# Shaping a nanobody against a Streptomyces STAS domain

Our target was a STAS domain-containing protein from Streptomyces. Its site was a mostly helical surface, where leucines and threonines lay among polar and charged side chains.

Target sequence: MTIEPSAGPDELLLSLAGDLDYETADEALASVRRTLEERAGLGVLRLDCRKLDLVDSMGLSVLLQIHRLAGRSGMGFHLDNPSPTLVRLLEITGTYEHLTSPGDGNHP

Starting nanobody: QLQLVESGGGLVQAGGSMRLSCAASGSISFYLMGWHRQAPGKQRELVAAIIGDLTFDDDSVKGRFTISRDNTKNTVYLQMNSLKVEDTAVYYCARTGRRGLEYIYWGQGTQVTVSS

Structure prediction before any mutation:
């Protein structure tokens, strides 16, 4: 699992490659936390999923926590280029709408 | 093998409330857990899901149903309020597998019947 950061005028792009699973989840989350702290003040976080392979329950938890971190930092959040397989899995799990919204919109 | 056992179903009048429980024989920590339902002649549908402290629910139950969990008891709950006749179904608890995101462990189901 690798995470390659790059930045635009008001955005941080994180290119995810490999598996996001129980073996890679902790370091992936830690890497994102460090990058967000180092580059505070940007308006949008984008996760480029073009090279993202397997996502298990631990990996899903990481994606959800990154979405939460972006929201707490006042950032927009986008999943870019999810595979059709990933989209289907996010839909089956009931998490797709949450992960593709600009902020946490869940209501009581 | 992981076992999931639902309880708490029964007959309730429209507008009423009911709480379902799902007891797991093993850990539910860090797994996506979901409540699904299947009405007669219909396909099973996801109603609500929980992972960690994050919850997600279908629009048809938004604001009425609340999923929760107690990791120390390996138990997931579904609090159902403002019940409608169309909520009548068999309710199933499910957990995803260790790999991937498919729901692969299923309980036997508990019947919920909402009468008008």
């Amino acid at each position: 699992m690798t995470i390659e950061p790059s930045a635009g005028p008001d955005e941080l792009l994180l290119s995810l490659a490999g598996d996001l699973d129980y073996e890679t989840a902790d370091e992936a989350l830690a890497s994102v936390r460090r990058t967000l702290e180092e580059r505070a003040g940007l308006g949008v976080l984008r996760l480029d999923c073009r090279k993202l392979d397997l996502v298990d329950s631990m990996g899903l938890s990481v994606l959800l926590q990154i979405h939460r971190l972006a929201g707490r930092s006042g950032m927009g959040f986008h999943l870019d280029n999810p595979s059709p397989t990933l989209v289907r899995l996010l839909e089956i799990t009931g998490t797709y709408e949450h992960l593709t919204s600009p902020g946490d919109g869940n209501h009581p | 093998q992981l076992q999931l056992v639902e309880s708490g179903g029964g007959l309730v009048q429209a507008g009423g409330s009911m709480r379902l429980s799902c007891a797991a024989s093993g850990s539910i920590s860090f797994y996506l857990m979901g409540w699904h339902r299947q009405a007669p002649g219909k396909q099973r549908e996801l109603v609500a899901a929980i992972i960690g402290d994050l919850t997600f629910d279908d629009d048809s139950v938004k604001g009425r149903f609340t999923i929760s969990r107690d990791n120390t008891k390996n138990t997931v709950y579904l609090q159902m309020n403002s019940l409608k006749v169309e909520d009548t179904a068999v309710y199933y608890c499910a957990r995803t597998g260790r790999r991937g995101l498919e729901y692969i462990y299923w309980g036997q189901g508990t019947q919920v019947t909402v009468s008008s």

One stretch of the site included target S57, L60, L64 and R68, and another included R88, L89, I92 and T93. Every structure and effect here came from a computational prediction, so real binding may differ. Each design was compared with the baseline, the best one up to that point.

## L to N at position 101

L to N at position 101 gave a worse predicted binder. In CDR3, the leucine had rested against target V55, D56, L60 and L89. Asparagine probably suited that largely oily patch poorly, and the nanobody could not be reliably placed.

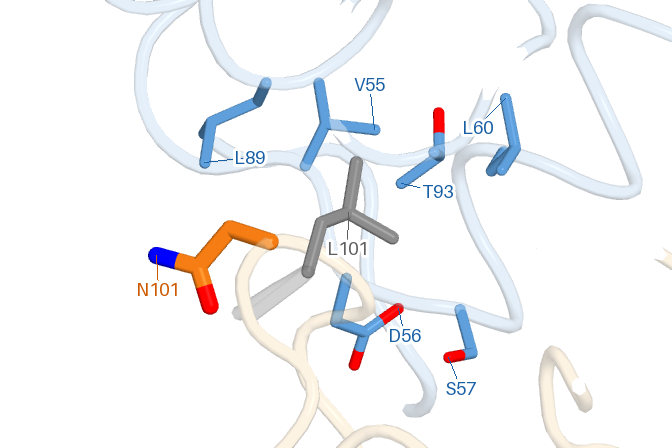
L to N at position 101, laid onto the earlier pose, with the old side chain gray, the new one orange, and target residues including V55, L60 and L89 blue. In every panel, a dashed line is a polar contact in that particular model; the text follows the consensus of the predictions, so the two can differ.

## T to D at position 96, R to W at 98, E to M at 102, Y to L at 103

Against the target, these four mutations made for a worse modelled binder. The original side chains had supplied a hydrogen bond to target S57, a salt bridge to R88 and packing against L89 and T93. No dependable complex emerged, and no single mutation could be blamed.

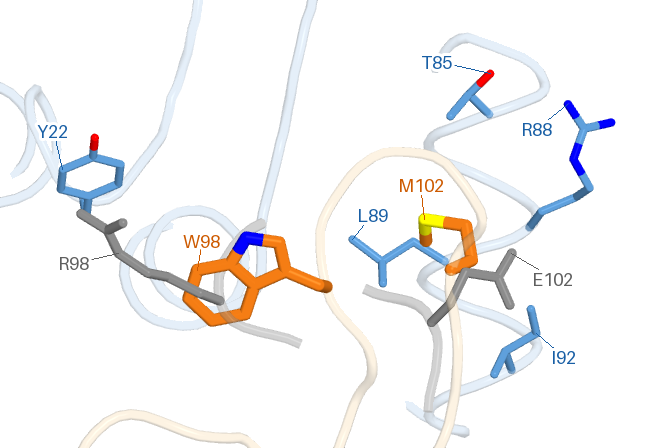
E to M at position 102 and R to W at 98, with target Y22, R88 and L89.

## L to V at position 32

With L to V at position 32, predicted affinity increased greatly. This CDR1 leucine had touched target L60 and T93. Valine kept T93, while binder I51 picked up L60, so the shorter side chain may have let the surfaces settle together. This became the baseline.

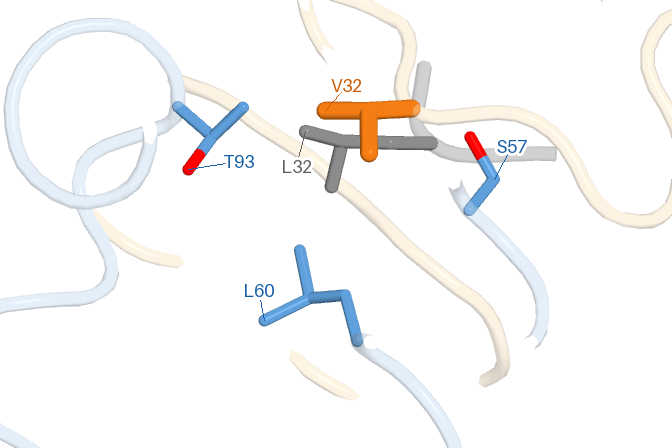
L to V at position 32, with target S57, L60 and T93.

## R to I at position 98

R to I at position 98: a far worse predicted binder. The arginine had only grazed target D56, yet its replacement left the binding arrangement uncertain. Losing positive charge near that aspartate may have mattered, but direct contacts explained little.

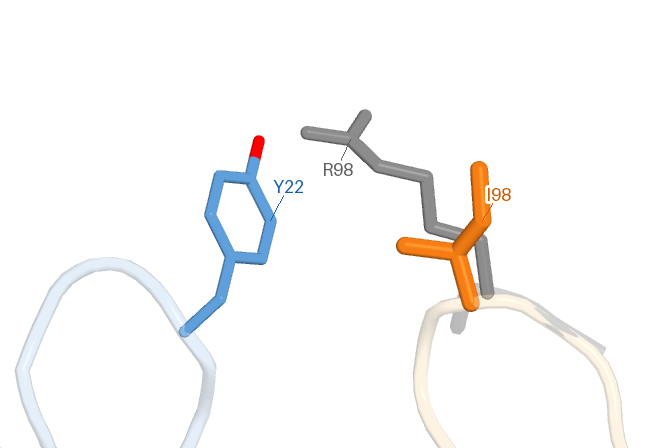
R to I at position 98, laid onto the earlier pose, with target Y22.

## L to Y at position 54

L to Y at position 54 made for much weaker computed binding. In CDR2, tyrosine kept the leucine's contact with target L64, added T95 and H98, and hydrogen-bonded to the G94 backbone. But binder F56 lost target L64 and T95, and binder L46 lost T93. The new ring apparently competed with its neighbour.

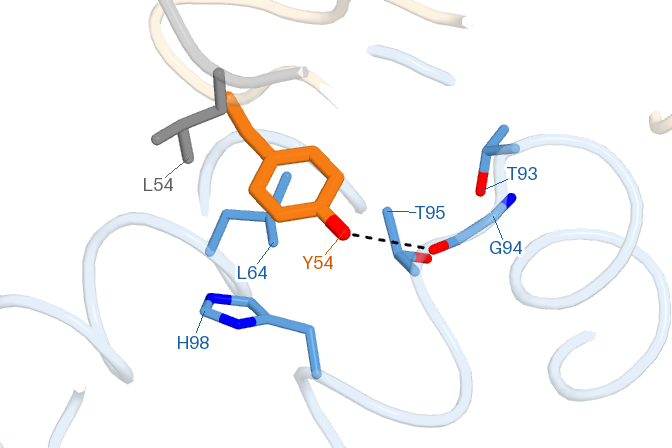
L to Y at position 54, with target L64, G94, T95 and H98.

## L to P at position 101

With L to P at position 101, expected affinity decreased sharply. Proline kept target L89 and reached T85 and R88, but gave up V55, D56, S57, L60 and T93. Binder T96 also lost its hydrogen bond to target S57, perhaps because proline reshaped the loop.

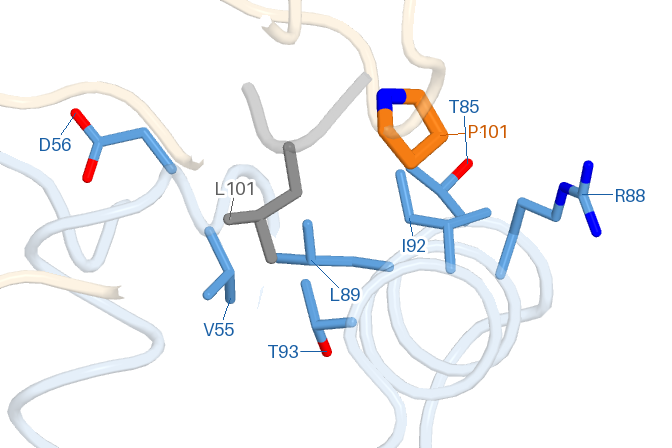
L to P at position 101, with target V55, D56, T85, R88 and L89.

## F to W at position 56, T to A at 96, G to S at 100, L to I at 101

These four mutations produced a far worse predicted binder, with no convincing placement. Binder F56 had covered target L64, G94, T95 and H98, while T96, L101 and, faintly, G100 had met target S57. Both regions were altered at once, so the cause remained unresolved.

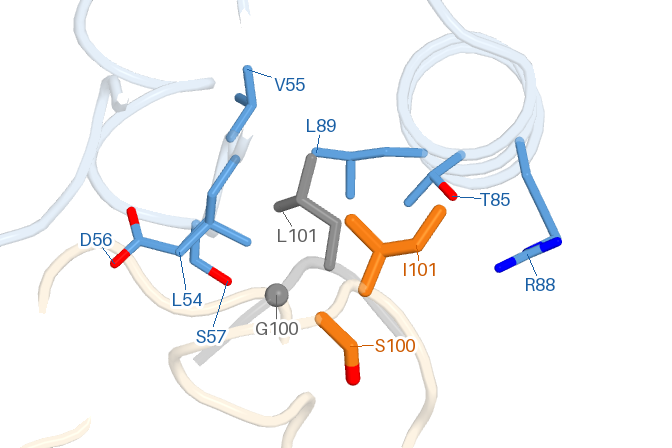
L to I at position 101 and G to S at 100, with target V55, D56, S57 and L89.

## I to E at position 51

Against the target, I to E at position 51 made for a much poorer modelled binder. Isoleucine had nestled against target S57, L60 and S61. Glutamate yielded no trustworthy complex, plausibly because burying a charge among uncharged residues is costly.

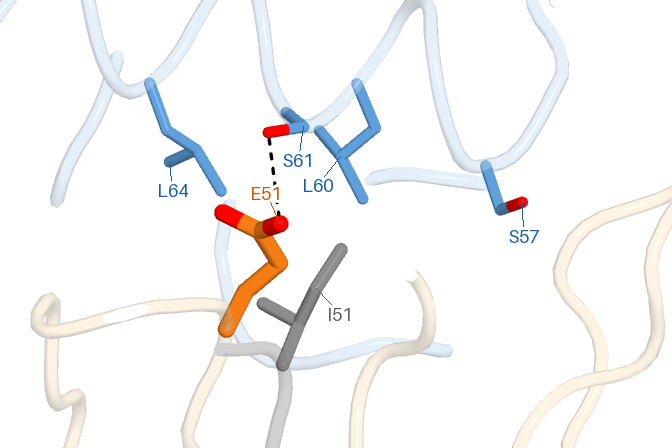
I to E at position 51, with target S57, L60, S61 and L64.

## R to W at position 99

Predicted affinity fell steeply with R to W at position 99. Arginine had merely brushed the target's L54 and D56, but the variant found no clear way to bind. Lost charge or added bulk could have contributed, though such light contacts could not settle it.

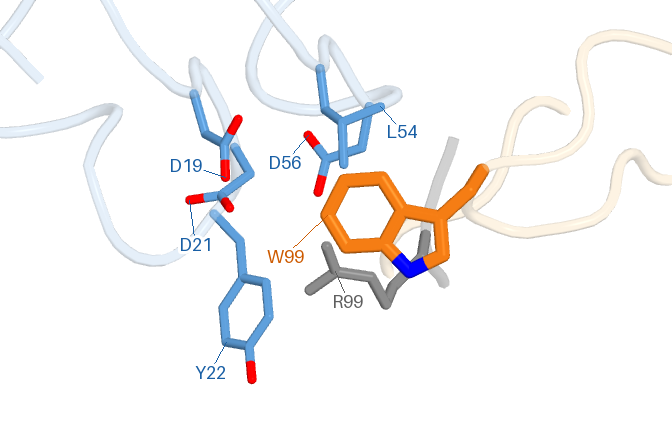
R to W at position 99, with target D19, D21, Y22, L54 and D56.

## Y to R at position 103

Y to R at position 103: a far worse binder, by prediction. The ring had leaned on target T93. A flexible, charged arginine was probably a poor substitute for that flat surface, and the nanobody's placement became unreliable.

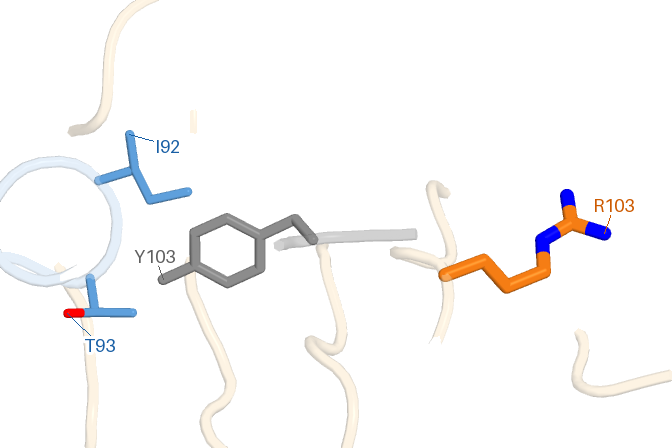
Y to R at position 103, laid onto the earlier pose, with target I92 and T93.

## F to N at position 30, L to Y at 54, T to L at 96, L to P at 101

Together, these mutations made for a far better predicted binder, and all four entered the baseline. Binder N30 retained target M58. Binder Y54 extended from target L64 to Q65 and R68, hydrogen-bonding to R68 and to the backbone of the other two. Binder L96 traded a hydrogen bond with target S57 for packing against S57 and L89. Binder P101 again met target T85, R88 and L89, while E102 lost its salt bridge.

Recall that the tyrosine and the proline had each hurt alone. Here the tyrosine lay differently, and L96 may have filled space that L101 vacated, but no single mutation could take the credit.

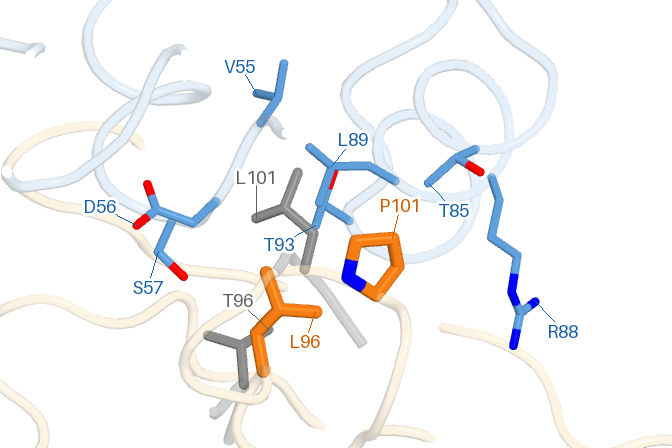
L to P at position 101 and T to L at 96, with target S57, T85, R88 and L89.

## V to N at position 32

With V to N at position 32, computed affinity decreased greatly. Valine had fitted against target S57 and T93, with a backbone hydrogen bond to S57. Asparagine gave no credible complex, suggesting that this spot needed a side chain both small and nonpolar.

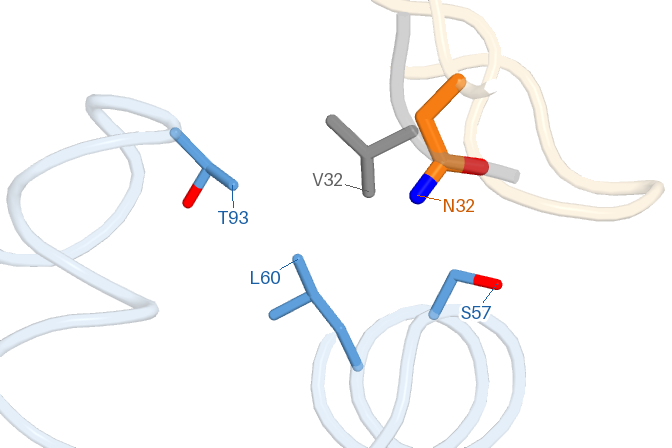
V to N at position 32, with target S57, L60 and T93.

## R to Y at position 98

R to Y at position 98 gave a much worse modelled binder. Either residue only skimmed target D56, but the nanobody shifted. Binder D53 lost its salt bridge to target R68, and binder Y54 lost its hydrogen bonds to the target backbone. The arginine seemed to help indirectly.

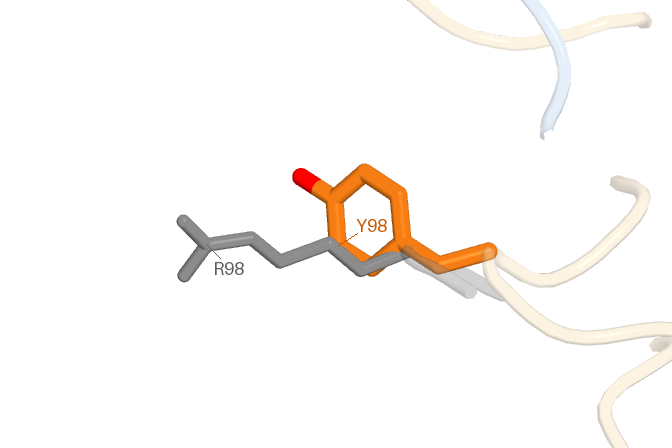
R to Y at position 98, with no target residue near enough to draw.

## L to D at position 96

L to D at position 96 made for far weaker expected binding. Leucine had pressed against target S57 and L89, whereas aspartate scarcely reached S57. Binder Y54 again lost its hydrogen bonds to the target backbone, suggesting that packing in CDR3 helped position CDR2.

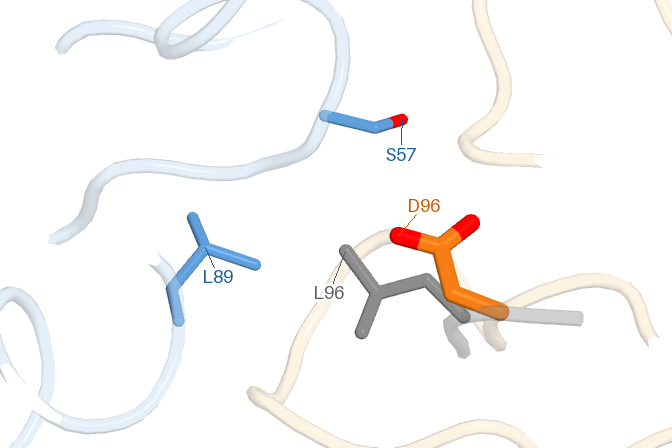
L to D at position 96, with target S57 and L89.

## L to F at position 96

Predicted affinity dropped sharply with L to F at position 96, and no reliable arrangement emerged. Hydrophobicity alone was apparently insufficient: the rigid ring was probably too large for leucine's place beside target S57 and L89.

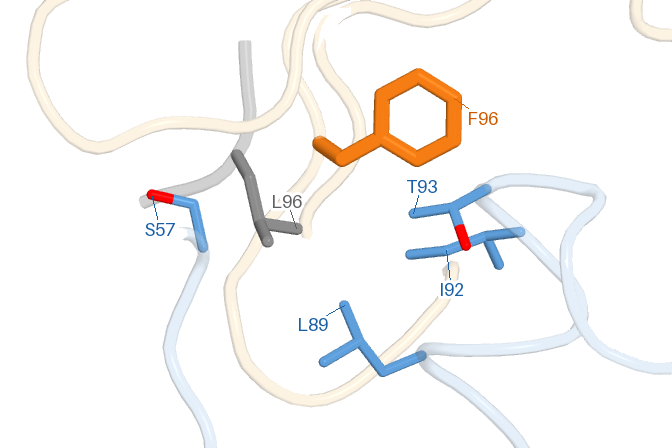
L to F at position 96, with target S57, L89, I92 and T93.

## I to E at position 104

I to E at position 104: a better predicted binder, and the new baseline. Isoleucine had touched target I92, while glutamate made no lasting contact. Binder Y103 now lay against I92 and hydrogen-bonded to its backbone, and binder E102 regained its salt bridge to target R88. The benefit seemed to come through these neighbours.

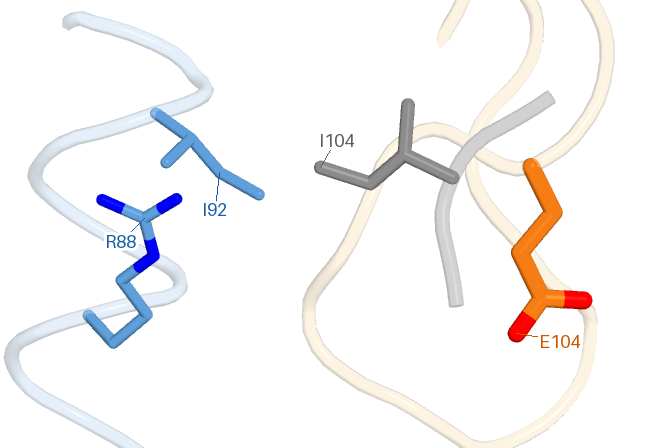
I to E at position 104, with target R88 and I92.

## What the predictions favored

The best design carried N30, V32, Y54, L96, P101 and E104, and was predicted to bind far better than the start.

Final nanobody: QLQLVESGGGLVQAGGSMRLSCAASGSISNYVMGWHRQAPGKQRELVAAIIGDYTFDDDSVKGRFTISRDNTKNTVYLQMNSLKVEDTAVYYCARLGRRGPEYEYWGQGTQVTVSS

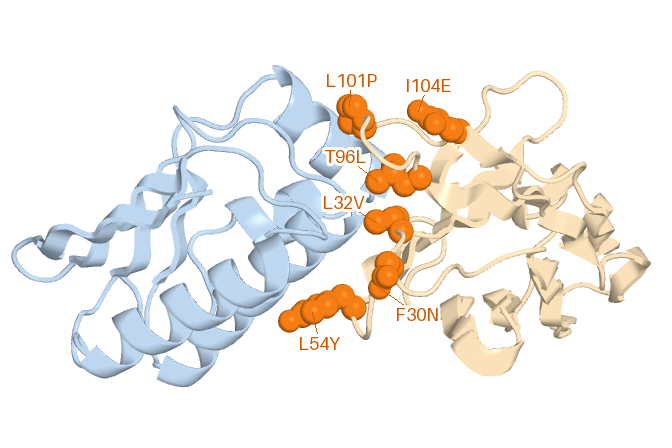
The whole final complex, with the target pale blue, the binder pale orange and the mutated side chains as orange spheres.

The predictions favored a nonpolar centre of carefully sized side chains, with binder V32, I51 and L96 covering target S57, L89, I92 and T93, and binder L46 and A49 adding to the contact with T93. Around it they favored aromatics: binder Y54 against target L64, Q65 and R68, binder F56 against T95 and H98, and binder Y103 against I92. Target R88 was met by the binder's P101 and acidic E102, and arginines were preferred at binder positions 98 and 99 despite their modest contacts.

They argued against acidic side chains at binder positions 51 and 96, a polar or longer one at 32, an aromatic at 96 and arginine at 103. Binder Y54 and P101 were favored only in the combination that included N30 and L96, so neither was a mutation to make alone.